# Antibody Fv mutations at a helix-and-strand surface of an EFG domain

The binder covers one face of a helix and the neighboring strands of an elongation factor EFG domain-containing protein from Eubacteriales. The helix presents glycines among mostly nonpolar side chains, while the strands mix charged and hydrophobic residues.

Target: MAFKIAGSMAFKDAMKKAGGILLEPIMKVIVVVPEDYMGDVIGNINSRRGRIEGMEARSGAQEIRAFVPLSEMFGYATDLRSRTQGRGNYSMEFDHYEQCPKSIQDKVIADAK

Starting Fv: VH: QVQLQESGPGLVKPSETLSLTCTVSGFSISNYFWHWVRQAPGKGLEWLGVIRNGEPPKYNTPFTSRLTISVDTSKNQFSLKLSSVTAADTAVYYCARLFSSALDHWGQGTLVTVSS VL: EIVLTQSPDFQSVTPKEKVTITCRASQSVYYLLHWYQQKPDQSPKLLIKHATKLQSGIPSRFSGSGSGTDFTLTINSLEAEDAATYYCQQHLTAPYTFGQGTKLEIK

This is the structural model for those sequences.
């Protein structure tokens, strides 16, 4: 589920009262790719602030399990297809919330003005 | 901030079960992967296993028949039980949190001695 | 299982010298290799994650390099407080193994 933080007055007031702590949704992402593409895919997941839990072999491919902020998943379908010559596939589902990094929080607050 | 604290008996008799608990504060235990690592006196670190709430644990191969790792979400704790212990199981036991593929927070460790 | 072999096992070093510790993996772990410092009677502390990323609060004299199977931890100007045992760990696939450790002592 994607969250867009609106610049409403009520939201800004809640942020101040909570000490300015912003949470972002973290997605459980499963990527299945042929082994030849694993290095590029792992590197790309990491560049999207992803946390790789590990991998398991699947019939003729590798399954990569990771947790990635939802905001970093935009455009991923196209990017994965390009990196894997159409052979990569993924799924994702909401898993939990975590506190945003300070830099992300500051940007979101600034954009909401 | 995340804090981890191991607790349990410091002395266990041979052939009995070693039982330890890690109490987590600062974050919900359900959100992360939690690891157990041990270190025999004067030796290196040995990975034991990992658990995430709602998923099967994974164990290091030598321990698959003796080790049980479990989660108690109501107490925000996870636990280790190692059955049929011998003197070789004497070690400092650490619990740790996985974040971004690395163990970024560790408990202070607890020494468990296996002796008659 | 992925075996991590560190070199050297032990090194006696003079303050202000550059120290290099290596970790070799038995198969590629890409960049999923981490370094930990353990001082006597203390818990391990994460120094470097993902082969090269310095953990917050760690002095800049520490750096990491490498990918795939060959990794290096460097201390550019050793300080007395750096006397410790250093471990690498891979987090690609279980069991998430550690290297055997490298003990640094001050001459």
């Amino acid at each position: 589920m994607a969250f867009k933080i609106a610049g409403s007055m009520a939201f800004k007031d809640a942020m101040k009262k909570a000490g300015g702590i912003l949470l972002e949704p973290i997605m459980k992402v499963i990527v299945v790719v042929p082994e030849d593409y694993m290095g590029d895919v792992i590197g790309n997941i990491n560049s999207r602030r992803g946390r790789i839990e590990g991998m398991e072999a699947r019939s003729g491919a590798q399954e990569i399990r990771a947790f990635v902020p939802l905001s970093e998943m935009f455009g991923y379908a196209t990017d994965l297809r390009s990196r894997t010559q159409g052979r990569g596939n993924y799924s994702m589902e909401f898993d939990h919330y975590e506190q945003c990094p300070k830099s992300i929080q500051d940007k979101v607050i600034a954009d909401a003005k | 901030q995340v804090q981890l604290q191991e607790s349990g008996p410091g002395l266990v008799k041979p052939s009995e079960t070693l039982s330890l608990t890690c109490t987590v504060s600062g974050f919900s235990i359900s959100n992360y992967f939690w690891h157990w690592v041990r270190q025999a006196p004067g030796k290196g670190l040995e990975w034991l296993g990992v658990i995430r709430n709602g998923e099967p644990p994974k164990y290091n191969t030598p321990f698959t028949s003796r080790l049980t790792i479990s989660v108690d979400t109501s107490k925000n704790q996870f636990s280790l039980k190692l059955s049929s212990v011998t003197a070789a199981d004497t070690a400092v036991y650490y619990c740790a949190r996985l974040f971004s593929s690395a163990l970024d927070h560790w408990g202070q460790g607890t020494l468990v001695t296996v002796s008659s | 299982e992925i075996v991590l072999t560190q070199s050297p096992d032990f090194q006696s070093v003079t303050p202000k010298e550059k120290v290099t510790i290596t970790c070799r993996a038995s198969q590629s772990v890409y960049y999923l290799l981490h370094w930990y410092q353990q001082k006597p009677d203390q818990s391990p502390k994460l120094l470097i994650k993902h082969a090269t990323k310095l953990q917050s609060g760690i002095p800049s004299r520490f750096s990491g390099s490498g990918s795939g199977t060959d990794f290096t931890l460097t201390i550019n100007s050793l300080e007395a407080e750096d006397a410790a045992t250093y471990y690498c760990q891979q987090h690609l696939t279980a069991p998430y193994t550690f290297g055997q450790g490298t003990k640094l002592e001050i001459k």

All structures are modeled, and every statement about binding is a prediction from those models, not a measurement. Numbering is sequential along each chain. Each mutant is built on and compared with the working design, the best so far.

## 1. Heavy-chain N31D / light-chain Y30R

N31D/Y30R is expected to be a weaker binder. It adds charge to CDR-H1 and CDR-L1, but neither it nor the starting Fv has a reliable pose, so contacts cannot explain the result.

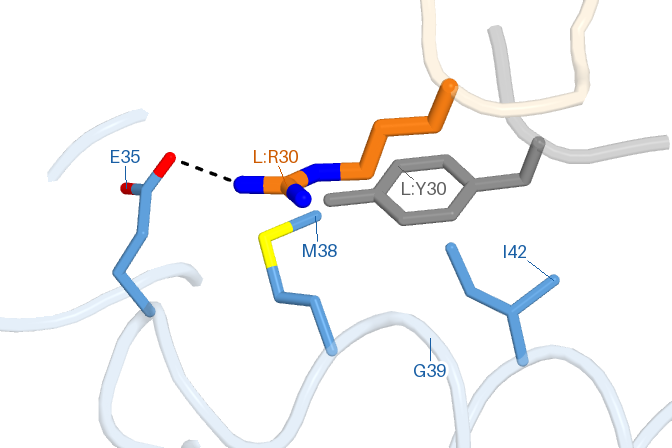
Light-chain Y30R, old side chain gray and new orange, with target Met38, Gly39 and Ile42 in blue. Dashes in these pictures mark polar contacts in a single prediction; the text goes by what most predictions agree on, which may be fewer bonds.

## 2. Heavy-chain S101R

With S101R, predicted affinity is lower. A long cation replaces a small CDR-H3 hydroxyl, and placement on the target remains uncertain.

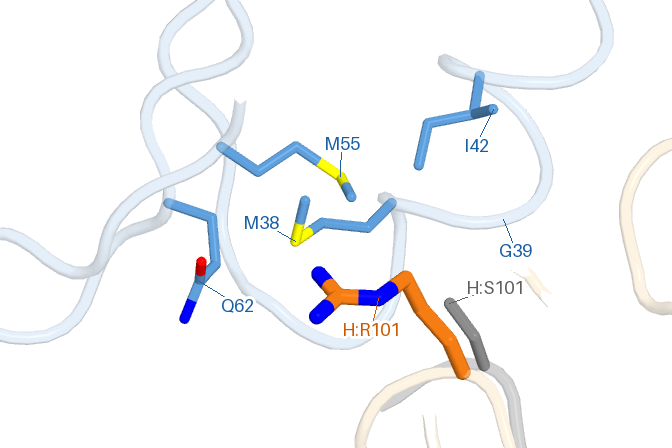
Heavy-chain S101R with target Met38, Ile42 and Met55, the old binder laid onto the new pose.

## 3. Heavy-chain F99K

F99K is expected to hurt. It exchanges a CDR-H3 aromatic ring for a flexible positive side chain, with no dependable contacts to compare.

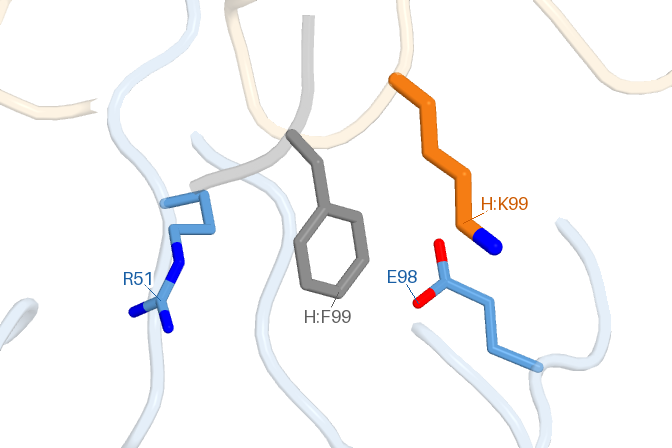
Heavy-chain F99K with target Arg51 and Glu98.

## 4. Heavy-chain S101F

S101F lowers predicted affinity. The substitute is bulky and nonpolar this time, but an unresolved pose leaves the cause open.

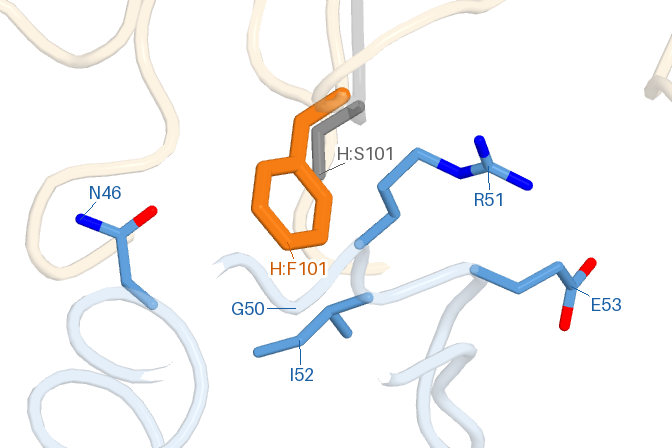
Heavy-chain S101F with target Arg51, Ile52 and Glu53.

## 5. Light-chain L32F

The L32F mutant is expected to bind more weakly. A CDR-L1 leucine becomes a larger ring, and neither model is trustworthy enough to show why that matters.

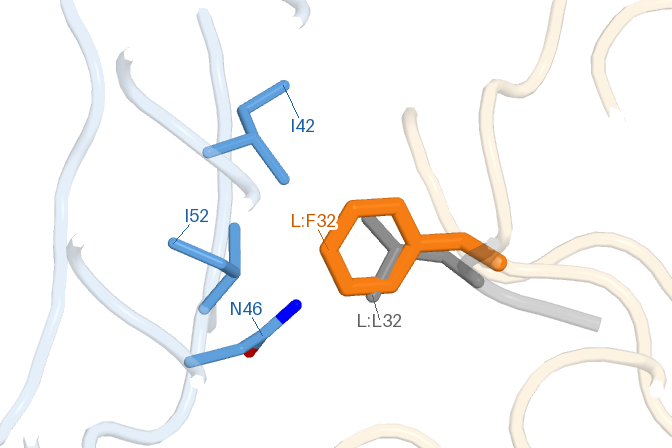
Light-chain L32F with target Ile42, Asn46 and Ile52.

## 6. Light-chain T93K

T93K is expected to help and enters the working design. The Fv now has a credible pose, with this CDR-L3 lysine resting against target Met55. Its long hydrocarbon stem may reach the methionine more readily than a short, branched threonine can.

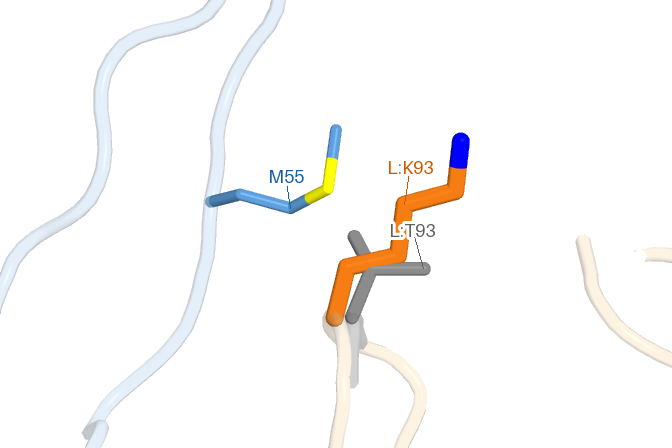
Light-chain T93K with target Met55.

## 7. Heavy-chain E55A

Predicted affinity is far lower with E55A. The CDR-H2 glutamate forms a salt bridge with target Arg65, which alanine cannot replace, and the mutant has no reliable placement. This suggests that the charge pair helps anchor the Fv.

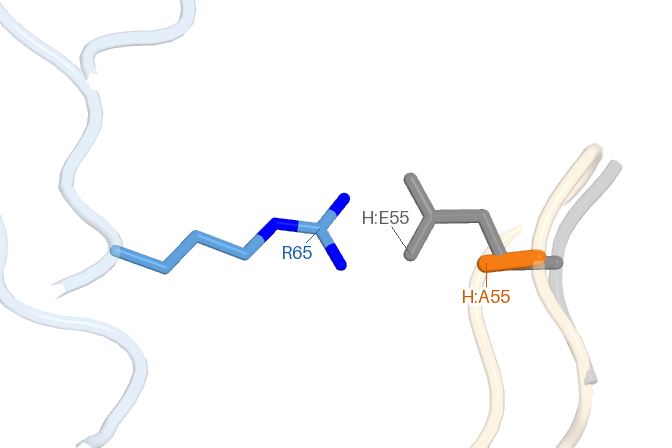
Heavy-chain E55A with target Arg65, the mutant laid onto the earlier pose.

## 8. Heavy-chain F33Y

F33Y is expected to be a weaker binder. Either ring lies against target Glu53 and Phe67, but the surroundings change. Light-chain Tyr96 loses a hydrogen bond to target Glu53, and heavy-chain Lys58 replaces Arg52 near the like-charged target Arg65. Target Lys28 gains a salt bridge with heavy-chain Glu55 but also sits near heavy-chain Arg52. The added hydroxyl may disturb this charged neighborhood.

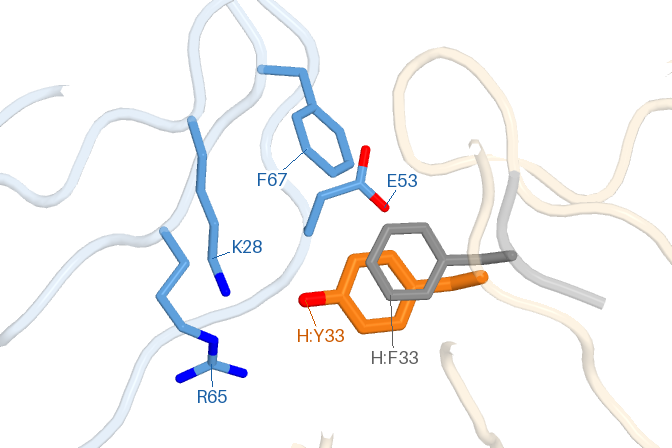
Heavy-chain F33Y with target Lys28, Glu53, Arg65 and Phe67.

## 9. Light-chain K53T

With K53T, predicted affinity is higher, and the mutation is kept. The CDR-L2 lysine only grazes target Asn46, and threonine makes no lasting contact. Elsewhere, heavy-chain Tyr32 gains a hydrogen bond to target Glu98, while heavy-chain Lys58 loses its salt bridge with target Glu56. Any benefit is probably indirect.

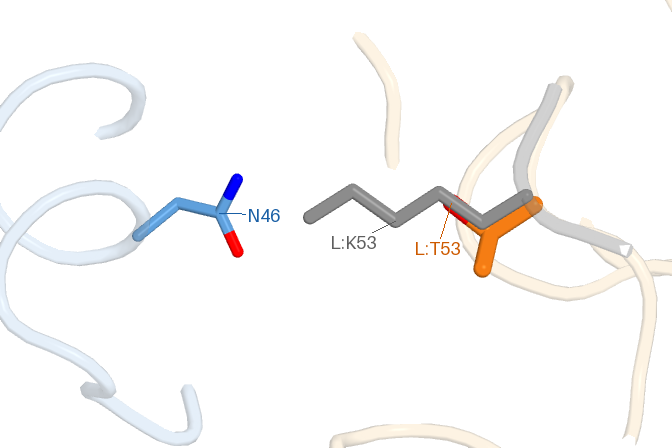
Light-chain K53T with target Asn46.

## 10. Heavy-chain Y32F

Y32F leaves predicted affinity about the same and is not adopted. The CDR-H1 ring still leans on target Glu98 without its hydrogen bond, and heavy-chain Lys58 regains the salt bridge with target Glu56. Either the hydroxyl contributes little or the changes offset each other.

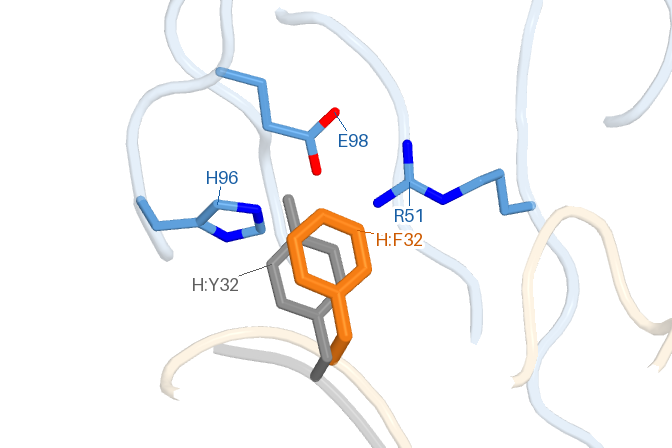
Heavy-chain Y32F with target Arg51, His96 and Glu98.

## 11. Light-chain Y30I/Y31H

Y30I/Y31H is expected to hurt greatly. Light-chain Tyr30 covers Met38, Gly39 and Ile42 on the target helix, whereas isoleucine reaches only Met38. Light-chain His31 still touches target Ile42 and hydrogen-bonds to target Asn46, but lacks the tyrosine's bond to the Ile42 backbone. Light-chain Tyr96 also loses a bond to target Glu53. Poorer helix coverage is a plausible cause, though the two mutations cannot be separated.

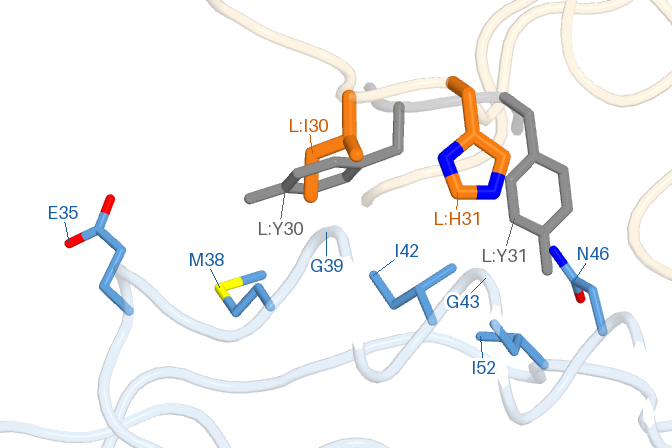
Light-chain Y30I/Y31H with target Met38, Gly39, Ile42 and Asn46.

## 12. Heavy-chain F33M

Predicted affinity falls with F33M. Methionine keeps contact with target Glu53 but not Phe67, suggesting that ring-to-ring packing matters here. Target Glu53 also loses bonds to heavy-chain Lys58 and light-chain Tyr96. New salt bridges from heavy-chain Glu55 and Lys58 to target Lys28 and Glu56, respectively, apparently do not compensate.

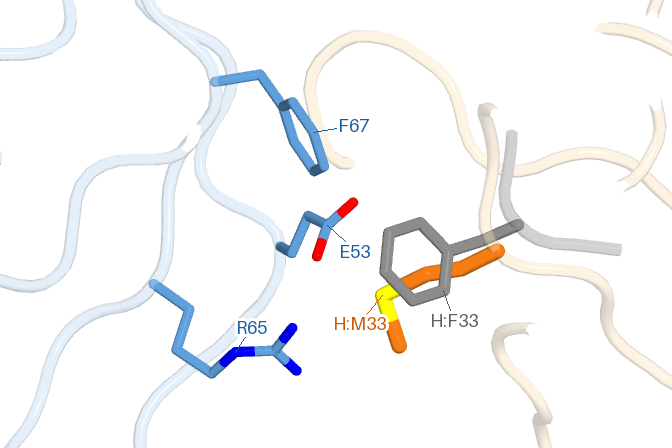
Heavy-chain F33M with target Glu53, Arg65 and Phe67.

## 13. Heavy-chain F33N / light-chain Y30W

F33N/Y30W is expected to be a much weaker binder. Tryptophan preserves the tyrosine's helix contacts, while asparagine hydrogen-bonds to target Glu53 but gives up target Phe67. Heavy-chain Glu55 approaches the like-charged target Glu53, salt bridges rearrange, and heavy-chain Ser101 and light-chain Tyr96 lose hydrogen bonds. Lost aromatic packing would fit the F33M result, but the tryptophan may also contribute.

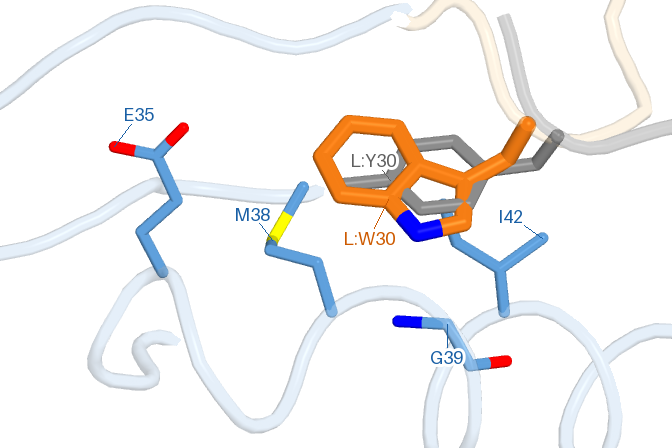
Light-chain Y30W with target Met38, Gly39 and Ile42.

## 14. Heavy-chain Y32F / light-chain Y96F

Y32F/Y96F is expected to be a stronger binder, and both mutations are carried forward. Heavy-chain Phe32 stays against target Glu98 without the hydrogen bond. Light-chain Phe96 only brushes target Glu53, giving up bonds to its side chain and backbone. Because Y32F alone is neutral, the gain seems to come from Y96F or the combination. The contacts do not explain it, though burying the hydroxyl may cost more than its bonds return.

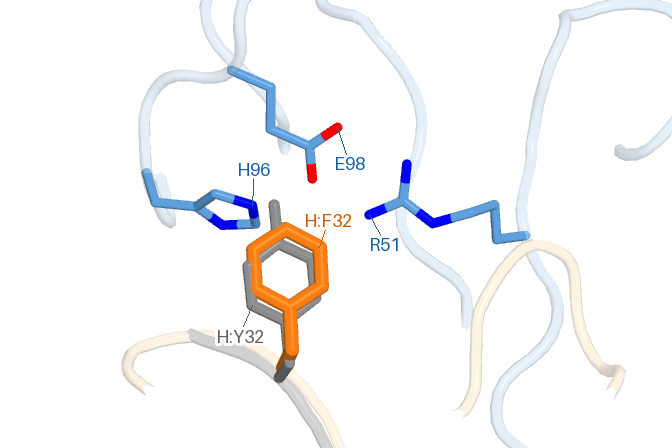
Heavy-chain Y32F with target Arg51, His96 and Glu98.

## 15. Heavy-chain F99S

F99S is expected to weaken binding. Phenylalanine lies against target Arg51, which serine scarcely reaches. An aromatic face probably suits the arginine's flat, charged group, and new light-chain contacts with target Ile42, Gly43 and Asn46 do not appear to cover the loss.

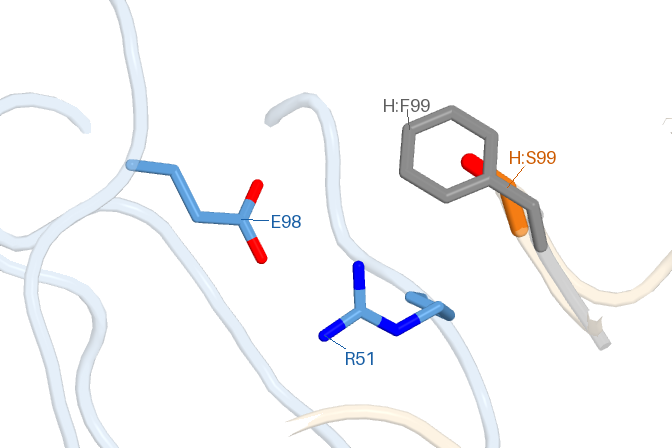
Heavy-chain F99S with target Arg51 and Glu98.

## 16. Heavy-chain S101E

Predicted affinity is essentially unchanged by S101E, so serine stays. Glutamate keeps the hydrogen bond to the target Ile52 backbone and adds packing against target Arg51 and Ile52. Like charges rearrange elsewhere, with heavy-chain Glu55 nearing target Glu53, which may cancel any gain.

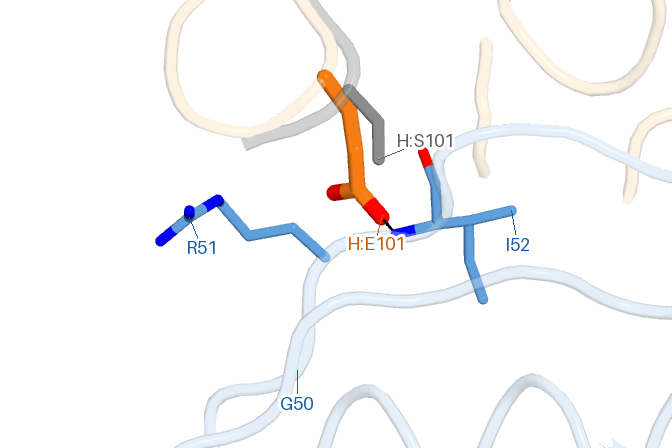
Heavy-chain S101E with target Gly50, Arg51 and Ile52.

## 17. Light-chain L32W

L32W sharply lowers predicted affinity. Leucine fits against target Ile52, whereas the tryptophan mutant cannot be placed with confidence. Together with L32F, this suggests too little room for an aromatic ring.

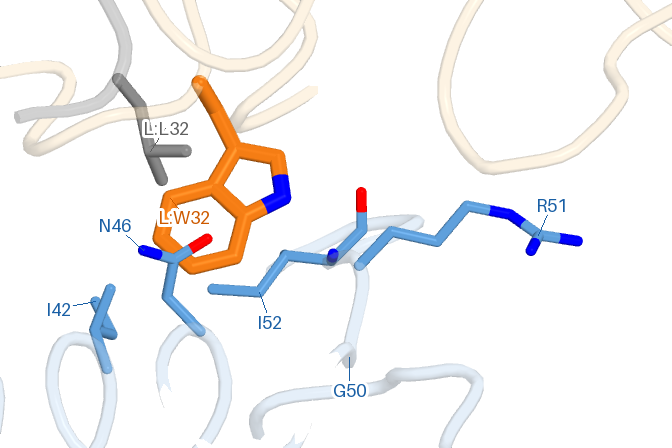
Light-chain L32W with target Ile42, Asn46 and Ile52.

## 18. Heavy-chain K58R / light-chain Y30I

K58R/Y30I is expected to bind far more weakly. The lysine skims target Glu53 and Glu56, and arginine only Glu53. Isoleucine retains the tyrosine's helix contacts here, but the pose shifts and heavy-chain Ser101 loses its bond to the target Ile52 backbone. Both mutants containing Y30I fare poorly, although neither isolates it.

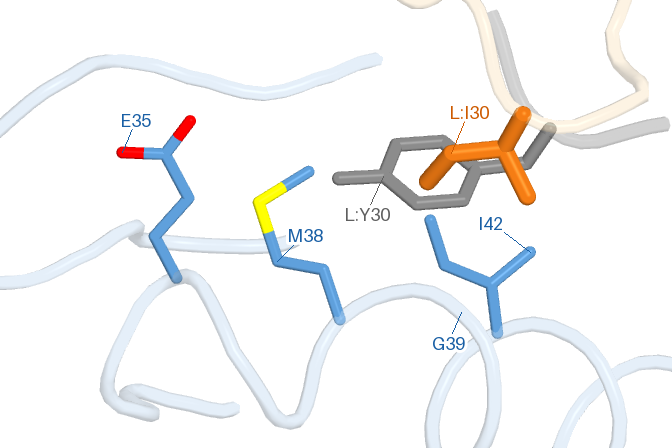
Light-chain Y30I with target Met38, Gly39 and Ile42.

## The final design and what the target favors

The best design overall is mutant 14, carrying heavy-chain Y32F and light-chain K53T/T93K/Y96F. Its predicted affinity is far higher than that of the starting Fv, and its interface is modeled with moderate confidence.

Final Fv: VH: QVQLQESGPGLVKPSETLSLTCTVSGFSISNFFWHWVRQAPGKGLEWLGVIRNGEPPKYNTPFTSRLTISVDTSKNQFSLKLSSVTAADTAVYYCARLFSSALDHWGQGTLVTVSS VL: EIVLTQSPDFQSVTPKEKVTITCRASQSVYYLLHWYQQKPDQSPKLLIKHATTLQSGIPSRFSGSGSGTDFTLTINSLEAEDAATYYCQQHLKAPFTFGQGTKLEIK

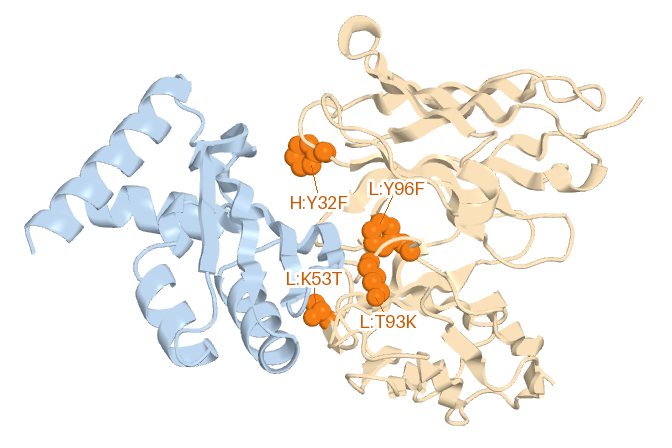
The final complex, target pale blue and binder pale orange, with side chains that differ from the start as orange spheres.

Along the target helix, the predictions favor light-chain Tyr30 over Met38, Gly39 and Ile42, and light-chain Tyr31 bonded to the Ile42 backbone, though these positions change only in double mutants. Beside the helix, they favor aliphatic light-chain Leu32 against target Ile52. Light-chain Leu92 and the long Lys93 cover target Met55, with the leucine adding a backbone hydrogen bond.

Across the strands, they favor heavy-chain Phe33 against target Phe67, heavy-chain Phe99 against target Arg51, and acidic heavy-chain Glu55 paired with target Arg65. Heavy-chain Arg52 pairs with target Asp95 but is untested. Heavy-chain position 101 accepts serine or glutamate, and heavy-chain position 32 tyrosine or phenylalanine. The light chain fares better with Thr53 and, alongside heavy-chain Phe32, with Phe96.

The predictions disfavor aromatic bulk at light-chain position 32, tyrosine or methionine at heavy-chain position 33, and removal of heavy-chain Glu55 or Phe99. Arginine and phenylalanine at heavy-chain position 101 are also disfavored, at least in the starting Fv. On this surface, extra hydrogen bonds or salt bridges do not by themselves raise predicted affinity.